The binder covers a largely helical surface of a Retrotransposon Copia-like N-terminal domain-containing protein from Populus, where hydrophobic side chains lie among polar ones and loops border the helices. The target chain may be a single domain of that protein.

Target sequence: MATENPSAPLPFTTLIHLITVKLSSANYLIWHSQILPFIASQDVLVGHIDGSIVPHPKFDSLNSQTPSDKYLSWKEANQHLFCLLRSSLTGEALAEIVGLFTAHDVWLALETTFNHRSKAREIHLKDE

Starting design, a 64-residue minibinder: SDEEIAEFQRRFDEVNATQEEADIERLIAVGERLPPENEMQRLLLASNLSALRVMLEEARRRAQ

In silico complex, binder last:
Amino acid sequence: MATENPSAPLPFTTLIHLITVKLSSANYLIWHSQILPFIASQDVLVGHIDGSIVPHPKFDSLNSQTPSDKYLSWKEANQHLFCLLRSSLTGEALAEIVGLFTAHDVWLALETTFNHRSKAREIHLKDE
Amino acid sequence: SDEEIAEFQRRFDEVNATQEEADIERLIAVGERLPPENEMQRLLLASNLSALRVMLEEARRRAQ
């Protein structure tokens, strides 16, 4: 296979164009089904939506004026995912994320607000 | 092929706009037979087929 590129991460700008379902109050499950595999295919992004990667403090001490390297890495991934999620929203969904600044909080707010039908399927989220 | 995958994406957007049960069913059948040639195509097919299957379930509920 002369032109195979089997493991390359997808560029952020490519992901934006591949996600074509725009979230509204009527289509959360369809939107979720399209976008999640793209996010999950990107190792750097998936931890930001499931909460396994928590924000690192911006500074290592209260008086530090230099942001930590870990914070900068977290911020870059968070900003990419935040922009990806926002690009997939309509105006109603955009209103629900006003004032949020992490992709994790956006993901949770969208689920809470628009996931009307998965209340009957809460077992998947609370599988214990 | 690249052309078949691009046509599948184009039809996905059309089907998503109308969400007619028969159109959804036909597009699922097409997507299930398309052979992906690389990881991007595999991911695109898997993602859009997953969304189409949810779309079909919802279309069937509306028809009741």

The binder meets this surface mainly through helix 3, with support from helix 1. All structures here are computed, as is every judgement of whether binding rises or falls; nothing is measured. Each variant is made from the best design so far and compared with it, and its substitutions are kept only if predicted binding improves.

The predicted change in binding for Phe12→Lys is a large decrease. In helix 1, the binder's Phe12 rests against the target's Val21 and Gln34, whereas the lysine variant cannot be placed reliably on the target. A flexible, charged chain is probably a poor replacement for a broad ring that shields Val21 from water.

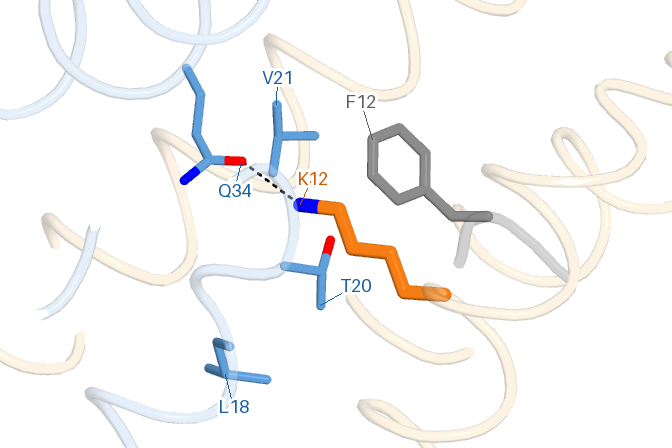
Phe12→Lys, with the old side chain in gray, the new one in orange and the target's Leu18, Thr20, Val21 and Gln34 in blue. Here and below, any dashes link polar atoms that lie close in one sampled model; the description keeps to bonds found in a majority of the models.

Benchmarked against the starting design, the Asp13→Tyr + Glu39→Asp variant ranks far lower for predicted binding. Asp13, in helix 1, hydrogen-bonds to the target's Thr20, while Glu39, in helix 3, has no lasting partner. The variant's position is uncertain. Exchanging a small carboxylate for a bulky ring may break the bond, though either substitution could contribute.

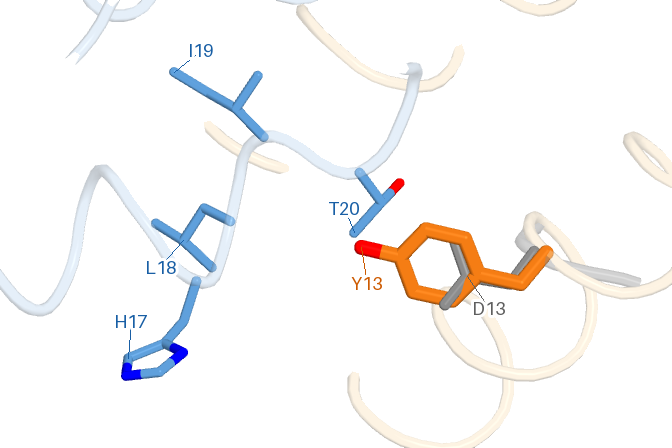
Asp13→Tyr, overlaid on the earlier pose, beside target residues His17 to Thr20.

Consider Glu39→Arg + Val54→Ala. Modelled affinity is greatly lowered, and no dependable complex emerges. Val54, in helix 3, lies against the target's Leu29 and Ile30, which alanine may be too short to reach. The charge reversal at position 39 cannot be assessed separately.

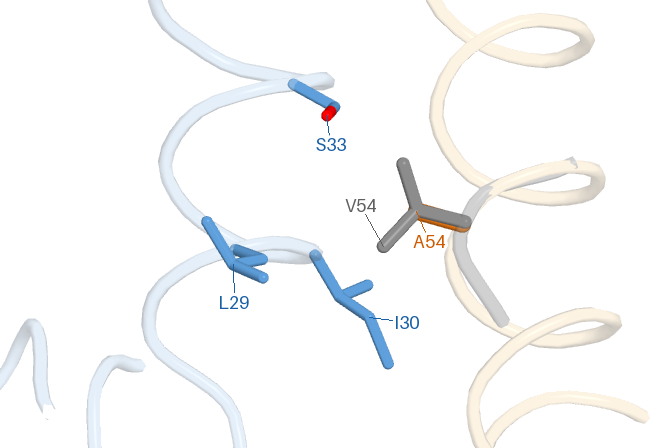
Val54→Ala, overlaid on the earlier pose, with the target's Leu29, Ile30 and Ser33.

Introducing Val54→Ile alone should make binding weaker. Isoleucine keeps valine's branched, hydrophobic character and adds just one carbon, yet the model no longer settles on a binding position. Space beside the target's Leu29 and Ile30 therefore appears limited.

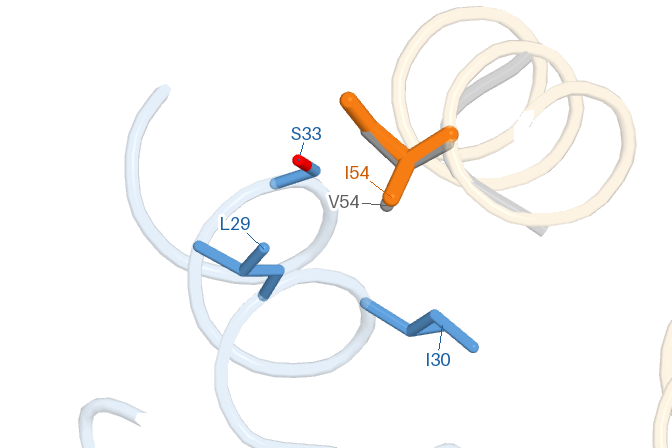
Val54→Ile near the target's Leu29, Ile30 and Ser33.

For Phe12→Asp + Ser50→Asn, the computed result is a steep fall in binding, with no trustworthy placement. Ser50, in helix 3, only grazes the target's Ser33, whereas Phe12 covers Val21 and Gln34. Since lysine alone at position 12 also fares badly, replacing the ring with a charge is the likelier cause.

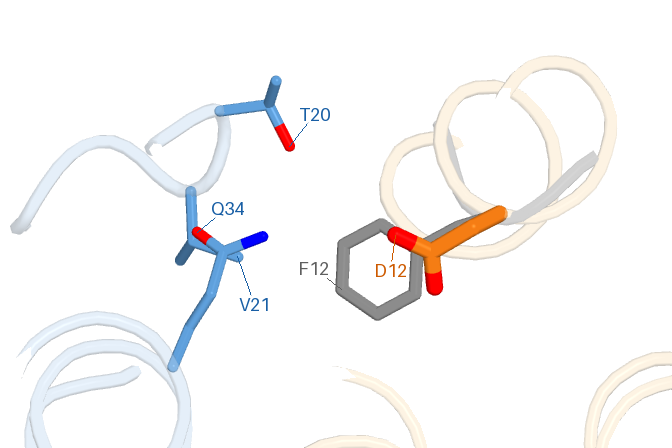
Phe12→Asp, overlaid on the earlier pose, with the target's Thr20, Val21 and Gln34.

The Ser47→Val + Val54→Ala variant ranks well below the starting design in predicted binding, and its orientation is unresolved. Ser47, in the middle of helix 3, hydrogen-bonds to the backbone of the target's Gln34 and sits against Pro37 and Phe38. Valine cannot form that bond and may crowd the site, while Ala54 again shortens the reach toward Leu29 and Ile30.

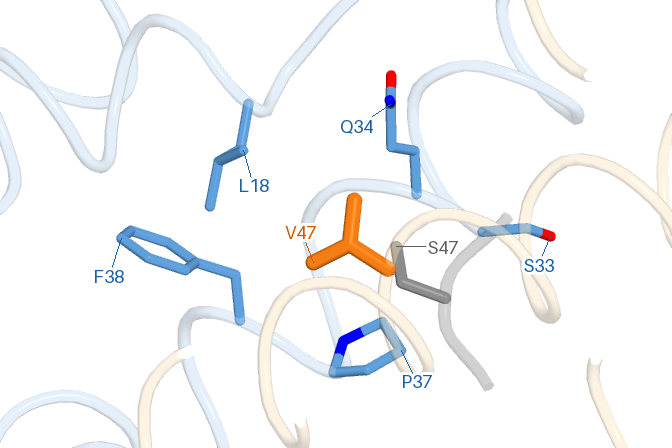
Ser47→Val among the target's Leu18, Ser33, Gln34, Pro37 and Phe38.

With Ser47→Gly + Glu57→Ala, modelled affinity is raised, and both substitutions are carried forward. Gly47 gives up the serine's hydrogen bond and only brushes the target's Ser33, Gln34, Pro37 and Phe38; position 57, in helix 3, has no stable contact before or after. Elsewhere, the binder's Gln9 gains a hydrogen bond to the target's Thr20, and its Ala51 loses contact with Ser33. Removing the serine side chain may let the helix settle differently, but neither substitution is tested alone.

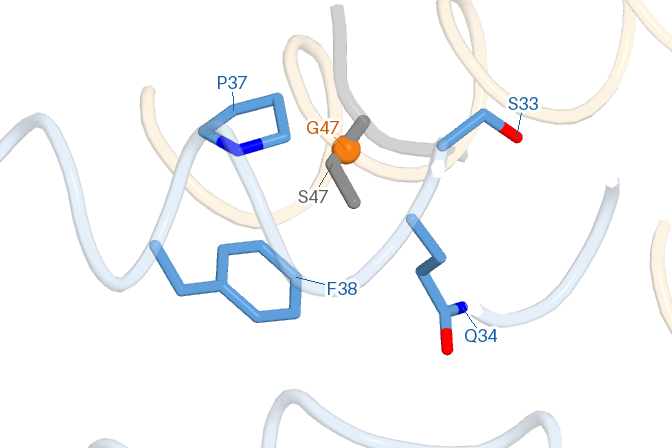
Ser47→Gly facing the target's Ser33, Gln34, Pro37 and Phe38.

Adding Leu43→Arg + Ala46→Gly, both in helix 3, should make binding much weaker. Leu43 nestles among the target's Leu10, Phe38 and Ser41, while Ala46 makes no consistent contact. The variant lacks a reliable binding position. Arginine would bring a charge into a mostly hydrophobic site, and a glycine next to Gly47 could loosen the helix.

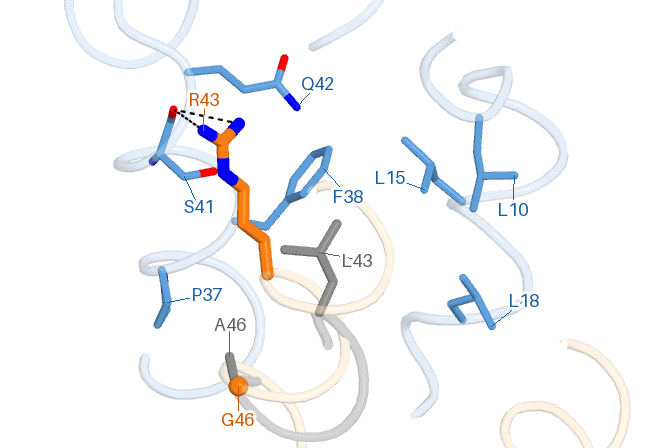
Leu43→Arg + Ala46→Gly, with target residues including Leu10, Pro37, Phe38 and Ser41.

The predicted effect of Asn48→Thr is a large loss of binding. Asn48, in helix 3, hydrogen-bonds to the target's Gln34, and with threonine the complex becomes ill-defined. Threonine is also polar, but its shorter, branched side chain probably cannot reproduce the reach and geometry of the amide.

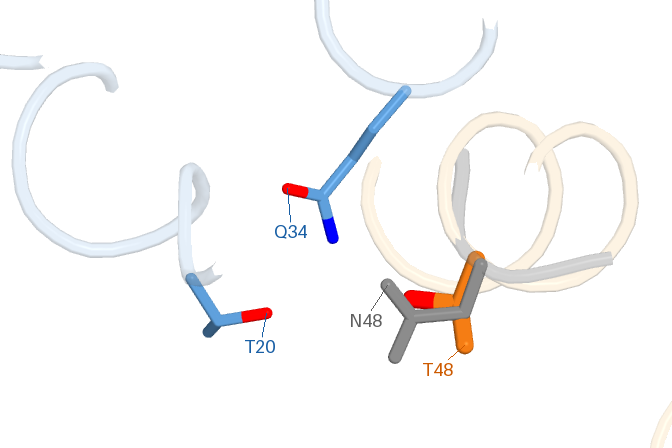
Asn48→Thr with the target's Thr20 and Gln34.

Against the best design so far, Asn16→Thr + Val54→Ile ranks far lower for computed binding, without a credible placement. Asn16, in helix 1, only skims the target's Val21 and Ile30. Isoleucine may again crowd Leu29 and Ile30. The drop exceeds that for Val54→Ile alone, which could reflect Thr16 or the changed background.

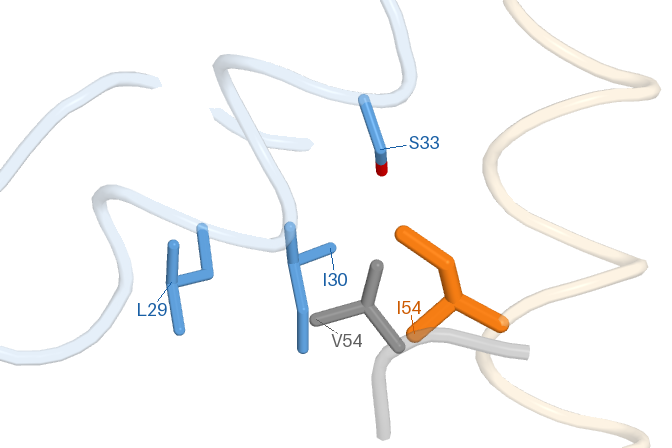
Val54→Ile in this variant, beside the target's Leu29, Ile30 and Ser33.

Consider Glu39→Gln. Predicted affinity is raised, and the substitution is kept. By this stage the binder's Glu39 leans on Leu10, in a loop of the target, and glutamine does the same, so the contacts do not explain the gain. A neutral amide may be easier than a carboxylate to hold beside a hydrophobic residue.

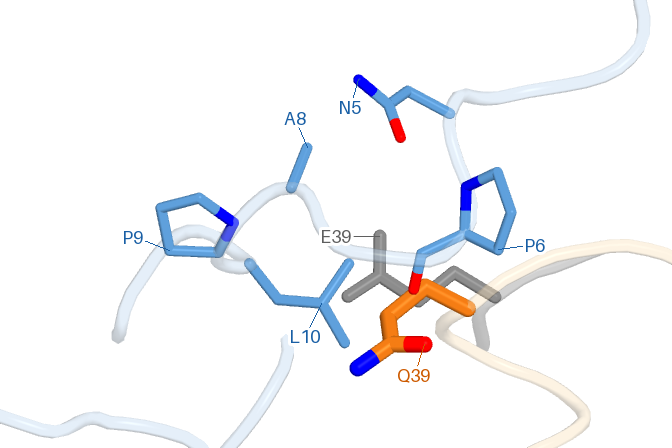
Glu39→Gln by the target's Asn5, Pro6, Ala8, Pro9 and Leu10.

Adding Ala46→Val should make binding tighter, and this variant becomes the best design so far. Alanine makes only marginal contact with the target's Pro37, whereas valine sits firmly against it. The extra methyl groups seem to fill a gap over the nonpolar proline ring.

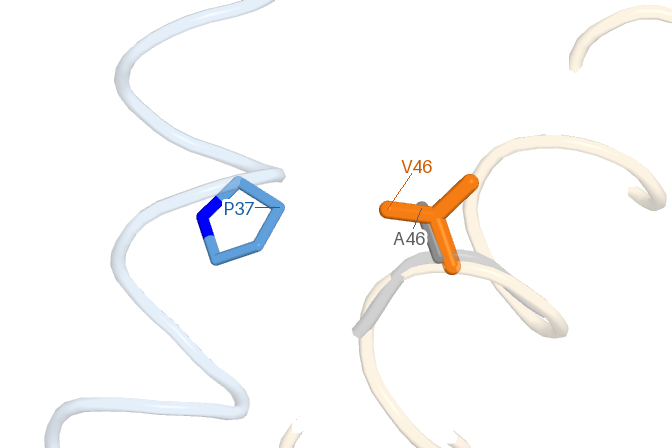
Ala46→Val and the target's Pro37.

For Leu44→Pro + Ala51→Gly, the calculation gives a sharp decrease in binding and no dependable arrangement of the chains. Leu44 contacts the target's Leu18, and Ala51 lies against Gln34, its backbone now hydrogen-bonded to Ser33. Both substitutions remove nonpolar surface and tend to destabilize helices, so helix 3 itself may suffer.

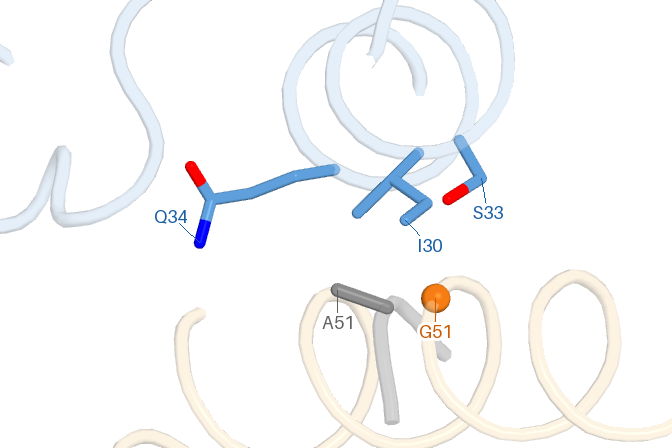
Ala51→Gly near the target's Ile30, Ser33 and Gln34.

Benchmarked against the best design so far, Gln39→Leu + Met55→Leu ranks much lower for predicted binding, and its placement is doubtful. Gln39 here lightly touches the target's Pro6, Ser7, Ala8 and Leu10, while Met55, in helix 3, rests on Ile30. Leucine may suit the loop edge poorly, or fail to copy the fit of the longer, more flexible methionine.

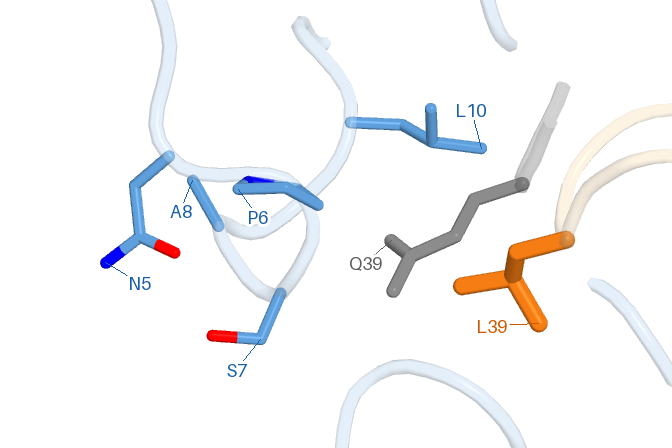
Gln39→Leu alongside the target's Asn5 to Ala8 and Leu10.

With Asp13→Tyr + Gln39→Phe, modelled affinity is greatly lowered and no clear binding mode remains. Tyrosine again displaces the aspartate that hydrogen-bonds to the target's Thr20, and phenylalanine puts a rigid ring where glutamine merely skirts the loop. Tyr13 appears in an earlier unfavorable pair too, which casts suspicion on it without clearing Phe39.

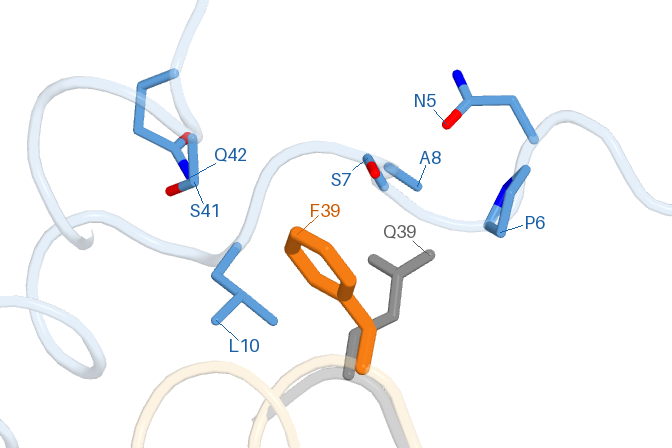
Gln39→Phe, overlaid on the earlier pose, with target residues including Pro6, Leu10, Ser41 and Gln42.

Introducing Arg42→Tyr + Met55→Val should weaken binding greatly. Arg42, in helix 3, has no persistent target partner, whereas Met55 meets the target's Ile30. The variant cannot be positioned with confidence. Like leucine, valine is shorter and branched, suggesting that methionine's reach matters, although neither replacement is tested alone.

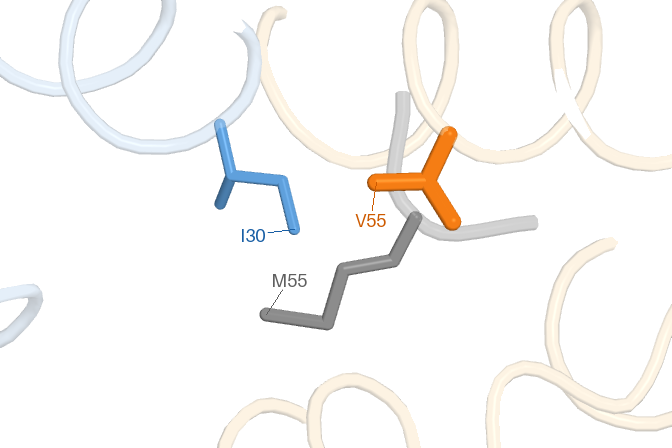
Met55→Val and the target's Ile30.

The predicted change in binding for Glu21→Leu + Val54→Thr is an increase, and both are retained. Position 21, in helix 2, forms no regular target contact with either residue. Threonine, close to valine in shape, preserves the contacts with the target's Leu29 and Ile30 and adds a hydrogen bond to Ser33. That bond is a plausible source of the gain, but an indirect effect of Leu21 cannot be excluded.

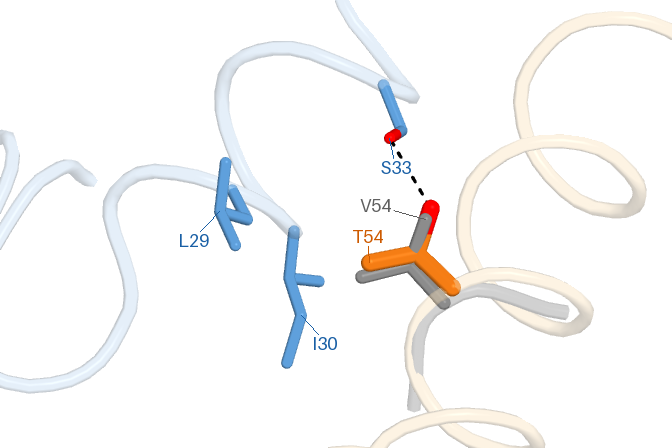
Val54→Thr with the target's Leu29, Ile30 and Ser33.

The Thr54→Tyr + Glu58→Tyr variant ranks far below the best design so far for computed binding. Tyr54 touches the target's Leu29 and Ser33 but loses both Ile30 and the hydrogen bond. Further along helix 3, Glu58 only grazes Leu29 and Ile30, whereas Tyr58 lies against the target's Ile30, Arg121 and Leu125. These new contacts evidently do not compensate, perhaps because the large rings shift the binder from a closer fit.

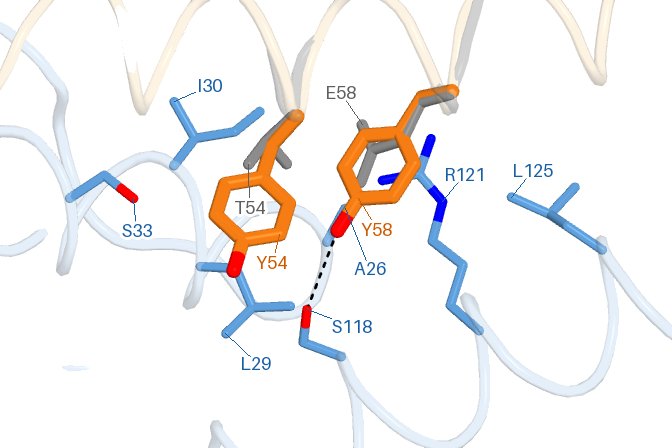
Thr54→Tyr + Glu58→Tyr, with the earlier binder overlaid on the new pose and target residues including Leu29, Ile30, Ser33, Arg121 and Leu125.

The best design overall carries Glu21→Leu + Glu39→Gln + Ala46→Val + Ser47→Gly + Val54→Thr + Glu57→Ala. It is predicted to bind far better than the starting design, and its interface is modelled with confidence.

Final sequence: SDEEIAEFQRRFDEVNATQELADIERLIAVGERLPPENQMQRLLLVGNLSALRTMLAEARRRAQ

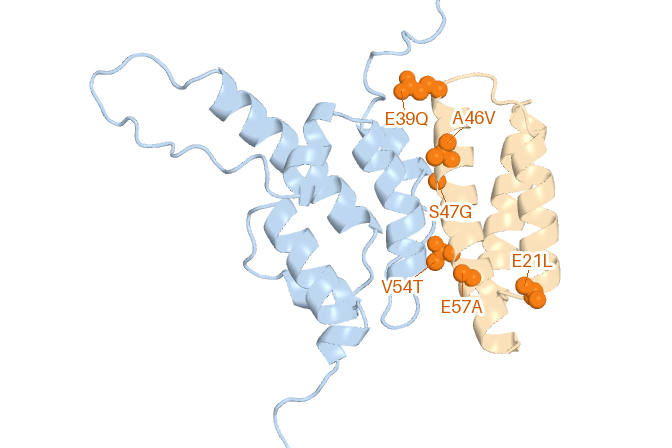
The final complex, with the target in pale blue, the binder in pale orange and the side chains that differ from the start as orange spheres.

On this target, the predictions favor an intact helix 3 presenting closely fitted hydrophobic side chains. The binder's Met40 and Leu44 cover the target's Leu18, with Met40 also reaching Thr14; Leu43 meets Leu10, Phe38 and Ser41; Val46 covers Pro37; and Met55 reaches Ile30. Helix 1 adds the ring of Phe12 against Val21. Neutral polar residues complete the interface: the binder's Gln9 hydrogen-bonds to Thr20, Asn48 to Gln34, and Ser50 and Thr54 to the backbone of Ser33 and to that same residue, respectively, while glutamine is preferred to glutamate at position 39, beside Leu10. Small residues appear to suit positions 47 and 51, and position 54 seems to need the size of valine or threonine.

The predictions argue most directly against lysine at binder position 12, threonine at 48 and isoleucine at 54. Paired substitutions suggest, less firmly, avoiding a charge at 43, tyrosine at 13 or 54, alanine at 54, shorter branched residues at 55, and proline at 44 or glycine at 46 or 51. Across this surface, the models favor modest adjustments of shape and polarity over added bulk.